# Side-chain changes in a minibinder against a Sclerotiniaceae protein

The target is a heterokaryon incompatibility domain-containing protein from Sclerotiniaceae.

Target sequence: MENLEPHTHTRLQSPRSIRILKLLPSIKQNAPIQCRLAELDIDHYASHVYETPGPYEALSYVWGSRSGSIPIDCDGKSLLVTENCHSALVRLRRRLWRRALWIDSICIDQEKSKPSEEERVVQIQLMGEFGWDNAQSRRGEF

Starting binder sequence: QLPPDPDANWNLLRMRRDGDKAIIYVDGGLEVTAVDPEKNSYTLESGKTYILPFKPPEGYELVLENNKIVFRKKQ

Folding the sequences together gives this model.
Amino acid sequence: MENLEPHTHTRLQSPRSIRILKLLPSIKQNAPIQCRLAELDIDHYASHVYETPGPYEALSYVWGSRSGSIPIDCDGKSLLVTENCHSALVRLRRRLWRRALWIDSICIDQEKSKPSEEERVVQIQLMGEFGWDNAQSRRGEF
Amino acid sequence: QLPPDPDANWNLLRMRRDGDKAIIYVDGGLEVTAVDPEKNSYTLESGKTYILPFKPPEGYELVLENNKIVFRKKQ
């Protein structure tokens, strides 16, 4: 972590795209958190049979908990997250498999500029739409 | 998968569409006892309150139905 350049978000290439966090696995629980951000067009996700595995899982936090500034390795760069977010990632990381997550503080560009502020509004609305399941299941889920 | 922890400072959410509604499930089958549309938050049976990381789409409202978080079309 200490030798990594600061992370900056790559601009989204489509107006109906979101970023999904792919949490990389680790056999060692104390290893630094590593993840990758992938752009996903929510219209293509719904239309592709062979697309990425199923619905994401979204992270929610206790009301008011936003303290801390802990670096993680995101796409080979250093990204600061809250203590609560970091502890969640440590707890959620699997030993062998990636995990697809959506976490607003990571997946939305938090840079204080007009384009980033417009992105934030759009992303929050898109996530309310994107939670729709792929119709591949043969049984009623949930 | 992840065992339920009613004292956790975070939860995982999954969303499923059911007709004109989006139903939001808290991982581990934890039951929701209240929602607050103004704060965009939900409260679990433990009494802990969490912020939803996304909002209802335009024309939809956040409600509690059958102990689940629901985005449904405004009346």

All structures and effects on binding are a model's predictions, plausible but unmeasured.

## Binder loops and the surface around target S60 and G128

The first mutant, Y42W with P57F, is strongly disfavored by the calculation relative to the starting binder, which serves as the template until a mutant improves on it. Binder Y42, in strand 4, hydrogen-bonds to target S60, and loop residue P57 rests against target G128 and E129. Both replacements are bulkier, and tryptophan lacks the tyrosine hydroxyl. Either could disturb the fit, but the mutant cannot be placed reliably on the target.

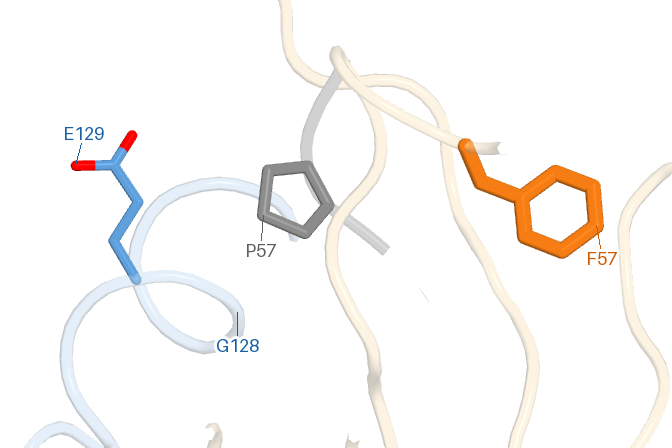
P57F overlaid on the template's pose near target G128 and E129, with the old side chain gray, the new one orange and target residues blue. Here and below, any dashes link polar atoms that lie close in one sampled model; the text follows the consensus of the predictions, so the two can differ.

Combining F54Y with P57G is predicted to destabilize the complex greatly. In the template these loop residues cover a target helix, F54 at M127 and P57 at G128 and E129. No dependable binding mode emerges for the mutant. Glycine may loosen the loop, though its effect is not isolated.

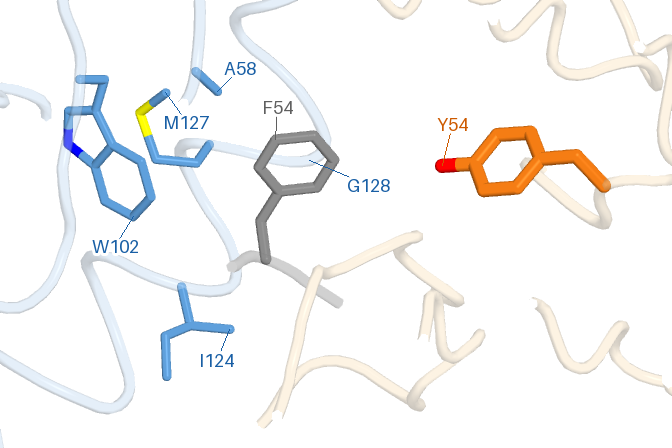
F54Y overlaid on the template's pose, with target A58, W102, I124, M127 and G128.

The calculation also strongly disfavors L2I, M15Q and Y42N together. The original residues contact separate target sites: loop residue L2 meets R91, M15 in strand 1 meets G128 and G131, and Y42 meets S60. Asparagine may be too short to keep the tyrosine's hydrogen bond, but the mutant's position is too uncertain to confirm this.

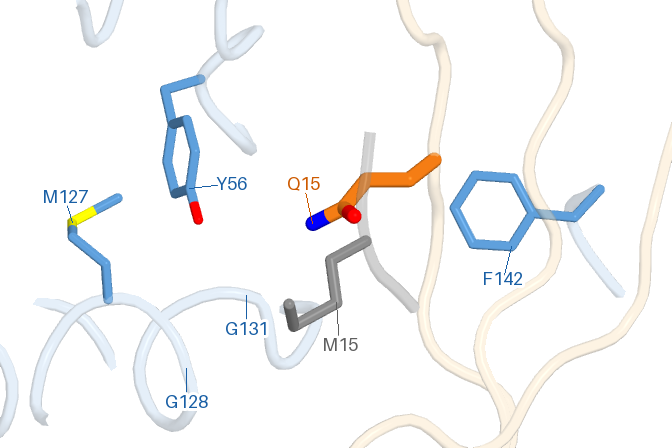
M15Q overlaid on the template's pose near target Y56, M127, G128 and G131.

## The strands pairing with target A58 to W63

With L13V, R16Q and Y25H, predicted stability is essentially unchanged. In strand 1, V13 retains leucine's backbone hydrogen bond to target A58 and its contacts with A58 and S60. Binder Q16 gives up arginine's contact with target D133, and position 25 in strand 2 has no lasting target contact in either form. Binder I51 and P53 gain contacts with the target strand, without net benefit.

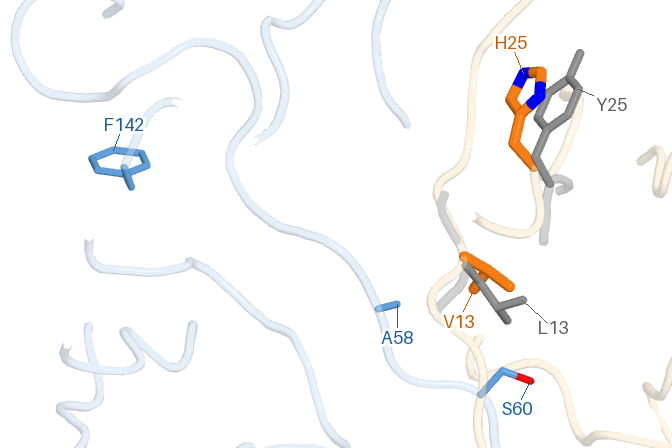
L13V and Y25H with target A58, S60 and F142.

M15I with I51V is neither favored nor disfavored. Binder I15 still reaches target G131 but no longer G128. In strand 5, V51 keeps the backbone hydrogen bond to target Y61 and the contact with W63, suggesting that a smaller branched side chain suffices. Contacts from binder N9 to target N84 and from binder R16 to target D133 also lapse.

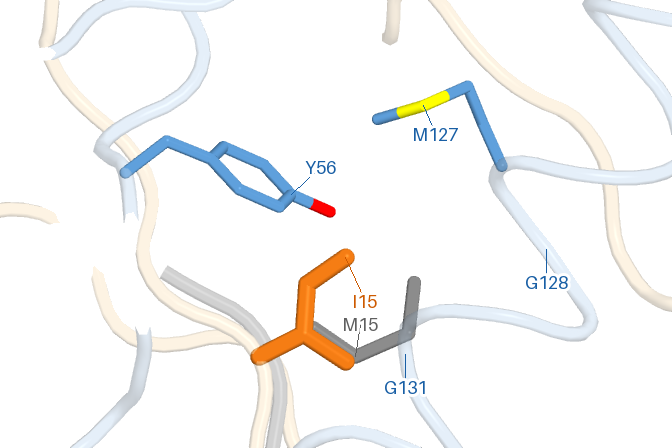
M15I beside target Y56, M127, G128 and G131.

A large predicted destabilization follows from Q1N with K39T. The binder's terminal Q1 only grazes target R94 and R99, whereas loop residue K39 lies against target W63. Lysine's long aliphatic stem can cover an indole ring that threonine may not reach. That explanation is tentative, since the changes come together and the mutant has no well-defined placement.

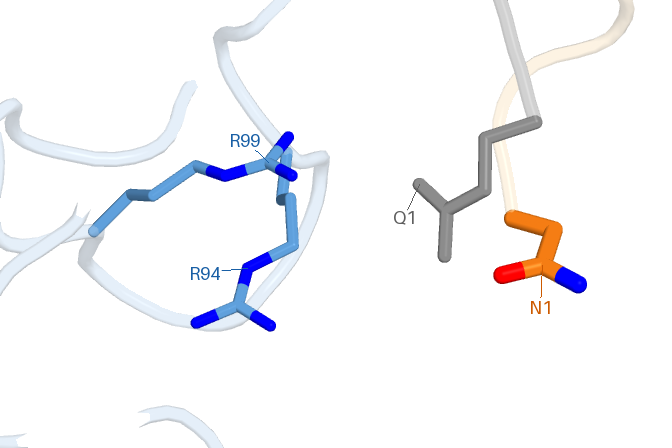
Q1N near target R94 and R99.

The mutant carrying N11E and Y42W is strongly disfavored. Both original residues hydrogen-bond to target S60, N11 through the backbone of strand 1, and their replacements cannot be located with confidence. Y42W now appears in two heavily penalized mutants, which casts suspicion on it without clearing the glutamate.

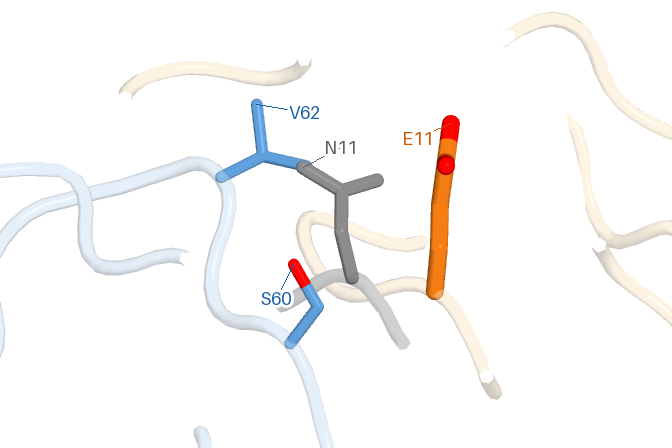
N11E beside target S60 and V62.

N9D with M15Q is predicted to stabilize the complex, and both changes enter the template. Loop residue D9 preserves asparagine's backbone hydrogen bond and contact with target V62, and trades a hydrogen bond to target N84 for a salt bridge with R66. Binder Q15 keeps target G131 but loses G128, while binder I51 adds a hydrogen bond to target S60. The charge pair is a plausible source of the gain, although glutamine may contribute as well.

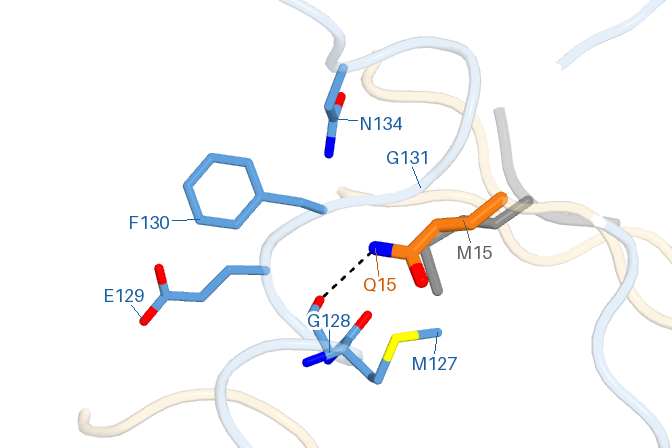
M15Q with target M127 to G131 and N134.

L12V with F54Y makes little difference to the calculation. In strand 1, the shorter V12 stays against target E57 and L92 but no longer reaches L59. Binder Y54 retains target M127 and exchanges I124 and G128 for W102, and the new I51 hydrogen bond disappears. Tolerance of tyrosine here points toward P57G as the likelier liability in the earlier pairing.

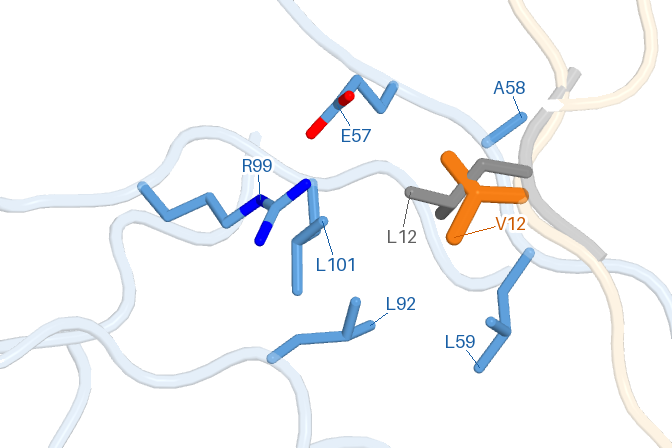
L12V among target E57, A58, L59, L92, R99 and L101.

Predicted stability also holds level with I51M and F71S. Binder M51 maintains the hydrogen bonds to target S60 and Y61 and the contact with W63, consistent with a largely backbone role. In strand 7, serine gives up the phenylalanine's contact with target G128, and binder P53 leaves target S60. Neither contact appears essential.

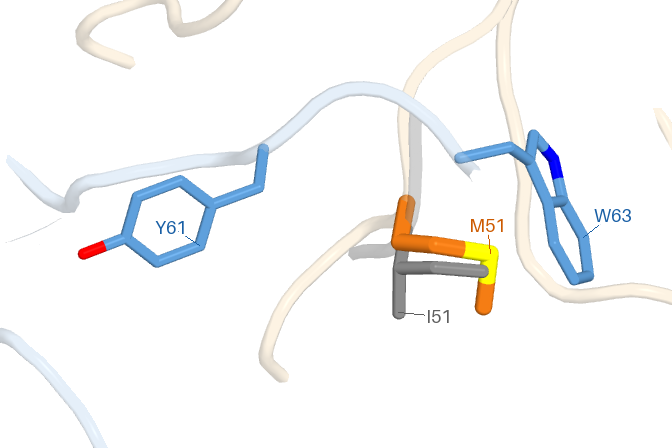
I51M beside target Y61 and W63.

The calculation favors N11V with K48R, and this mutant becomes the template. Binder V11 makes the same backbone hydrogen bond to target S60 as asparagine. In strand 5, R48 brushes target V62, where lysine had no persistent contact. Binder Y42 and P53 actually lose packing against target S60, so the contacts do not explain the gain. Valine's preference for β-strands may help to hold the pairing geometry.

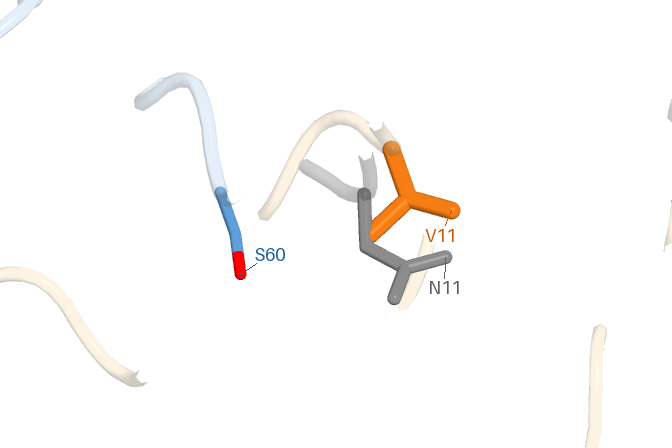
N11V next to target S60.

## Binder strand 5, its adjoining loop and the target helix at M127

Y50I with P53L is predicted to destabilize the complex severely. Binder I50 still contacts target Y61 and V62, and L53 adds target I124 to proline's partners, W102 and D104. However, strand 5 loses its hydrogen bonds from T49 to target W63 and from I51 to target S60 and Y61. The added side-chain contact apparently cannot offset the disrupted strand pairing.

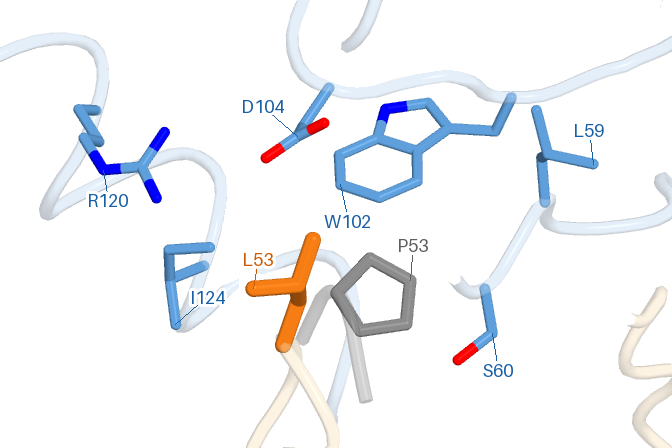
P53L with target S60, W102, D104 and I124.

The loop changes K55P and N67E leave predicted stability about the same. Binder P55 sits against target I124 as lysine did, so this contact probably depends on nonpolar carbons more than on charge. Binder position 67 does not engage the target before or after.

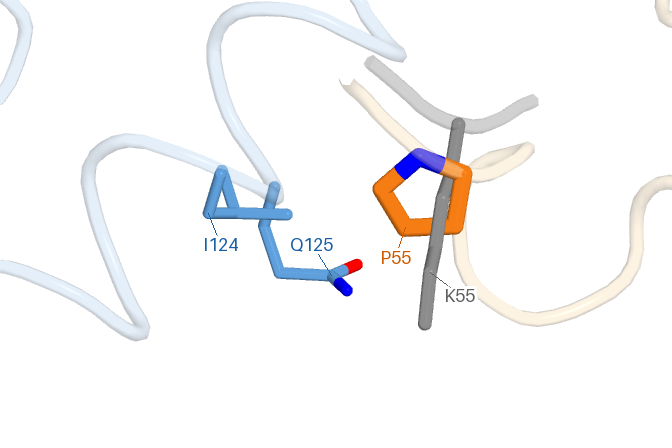
K55P beside target I124 and Q125.

Q15F with Y50I is disfavored by the calculation. Binder Q15 makes only glancing contacts in this template, whereas F15 settles against target A58, M127 and G131. Binder I50 keeps target Y61 and V62, and binder A22, P53 and F54 gain contacts. Yet the backbone hydrogen bonds from T49 to target W63 and from I51 to target Y61 again vanish. Both Y50I mutants share this loss, suggesting that isoleucine at position 50 distorts the pairing.

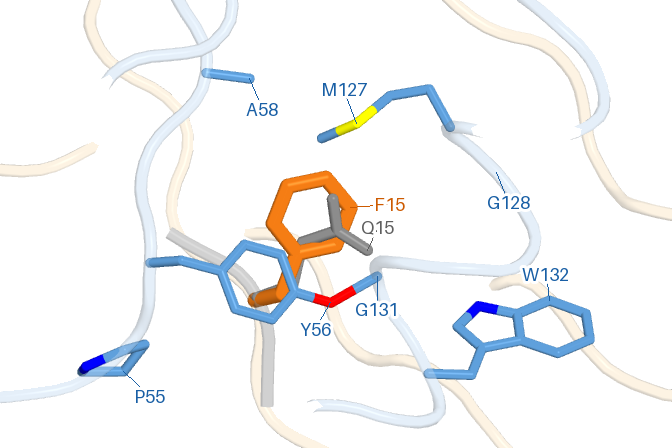
Q15F among target Y56, A58, M127, G131 and W132.

Y50F with F54W is roughly neutral in the calculation. Binder F50 contacts target Y61 and V62 as tyrosine does, with strand pairing intact, so the ring seems to matter more than the hydroxyl. The larger W54 extends from target M127 to A58 and W102, and binder R14 picks up target W132. These additions bring no clear advantage, and the template stands.

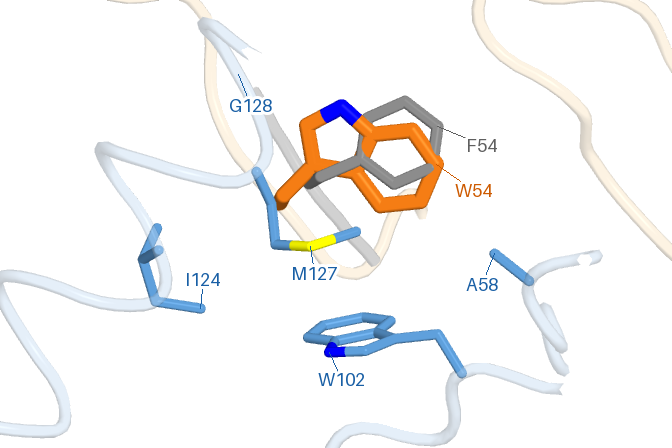
F54W with target A58, W102, I124, M127 and G128.

## The start of binder strand 1 and the interface rim

Together, D9Q, W10K and V11H are strongly disfavored. In the template, D9 forms a salt bridge with target R66, and D9 and V11 pair with the backbone of target V62 and S60. Between them, W10 fills a largely nonpolar site formed by target L59, Y61, A88, R91 and L92. The mutant yields no trustworthy complex. Lysine would put a positive charge in that site beside R91, and glutamine would remove the salt bridge, but the effects are not separated.

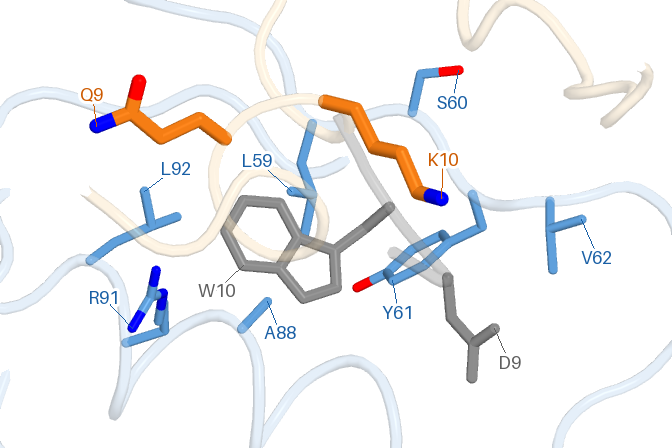
W10K and D9Q overlaid on the template's pose, with target L59 to V62, A88, R91 and L92.

D27P with R48Q is predicted to destabilize the complex markedly. Binder loop residue D27 lies near the like-charged target E57, and R48 only skims target V62. Removing the repulsion might be expected to help, so these contacts do not account for the result, and the mutant's own contacts are uncertain. Proline may impose an unsuitable loop conformation.

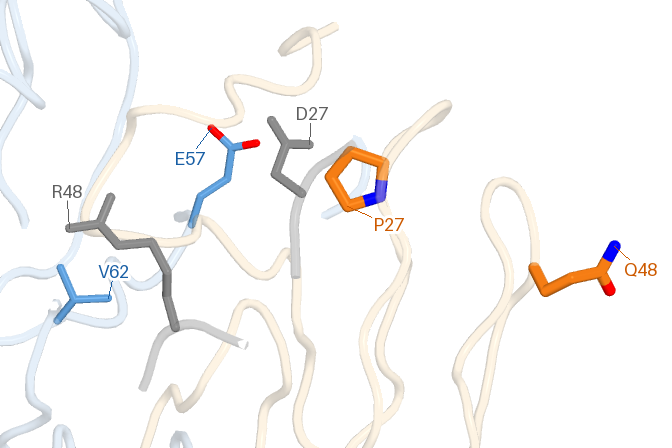
D27P and R48Q with target E57 and V62.

The loop changes A8P, L30Y and E58P are favored by the calculation, and all are retained. Binder P58 rests against target Q125, which glutamate scarcely reached. Binder positions 8 and 30 make no sustained target contact in either form. The closer contact or loop stiffening by the prolines could explain the gain, but no change is tested alone.

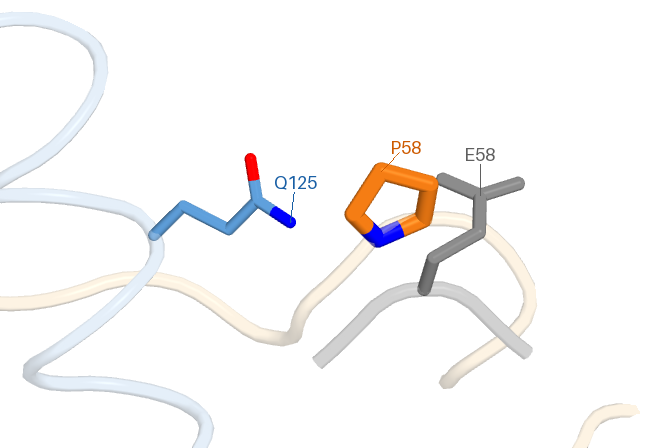
E58P beside target Q125.

## The interface as a whole

This last mutant is the best design overall and is predicted to form a far more stable complex than the starting binder. It carries A8P, N9D, N11V, M15Q, L30Y, K48R and E58P.

Final binder sequence: QLPPDPDPDWVLLRQRRDGDKAIIYVDGGYEVTAVDPEKNSYTLESGRTYILPFKPPPGYELVLENNKIVFRKKQ

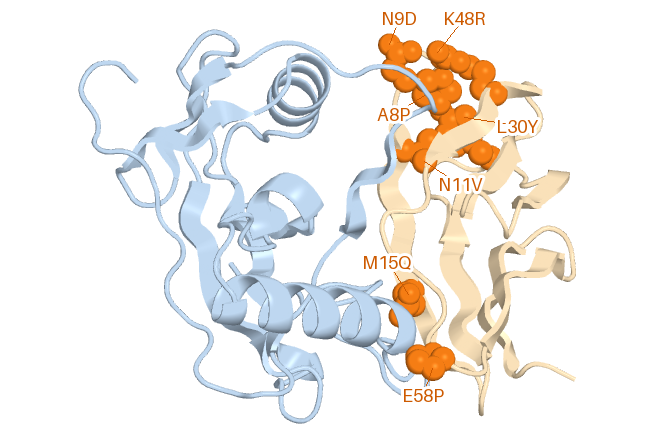
The final complex, with the target pale blue, the binder pale orange and side chains that differ from the start shown as orange spheres.

The predictions favor a binder that pairs its backbone with target A58 to W63 through two segments, using positions 9, 11 and 13 in one and 49 and 51 in the other. Aspartate at 9 and valine at 11 each belong to a favored mutant, although the D9 salt bridge does not persist in the final model. Binder positions 12, 13 and 51 accept other aliphatic residues, while 50 appears to need an aromatic ring.

Around this pairing, the favored designs keep W10 in the nonpolar site at target L59 and L92, Y42 hydrogen-bonded to target S60, and K39 against target W63. In the final model, binder R48 lies against target V62, and binder Q15 hydrogen-bonds to the backbone of target M127 and F130. The target helix from I124 to E129 is suited by an aromatic residue at binder position 54 and prolines at 57 and 58.

The calculations argue against isoleucine at binder position 50 and, less directly because the changes come in combination, against proline at 27 or replacement of W10, K39, Y42, P53 or P57. Above all, they favor preserving the strand hydrogen bonds over adding side-chain bulk.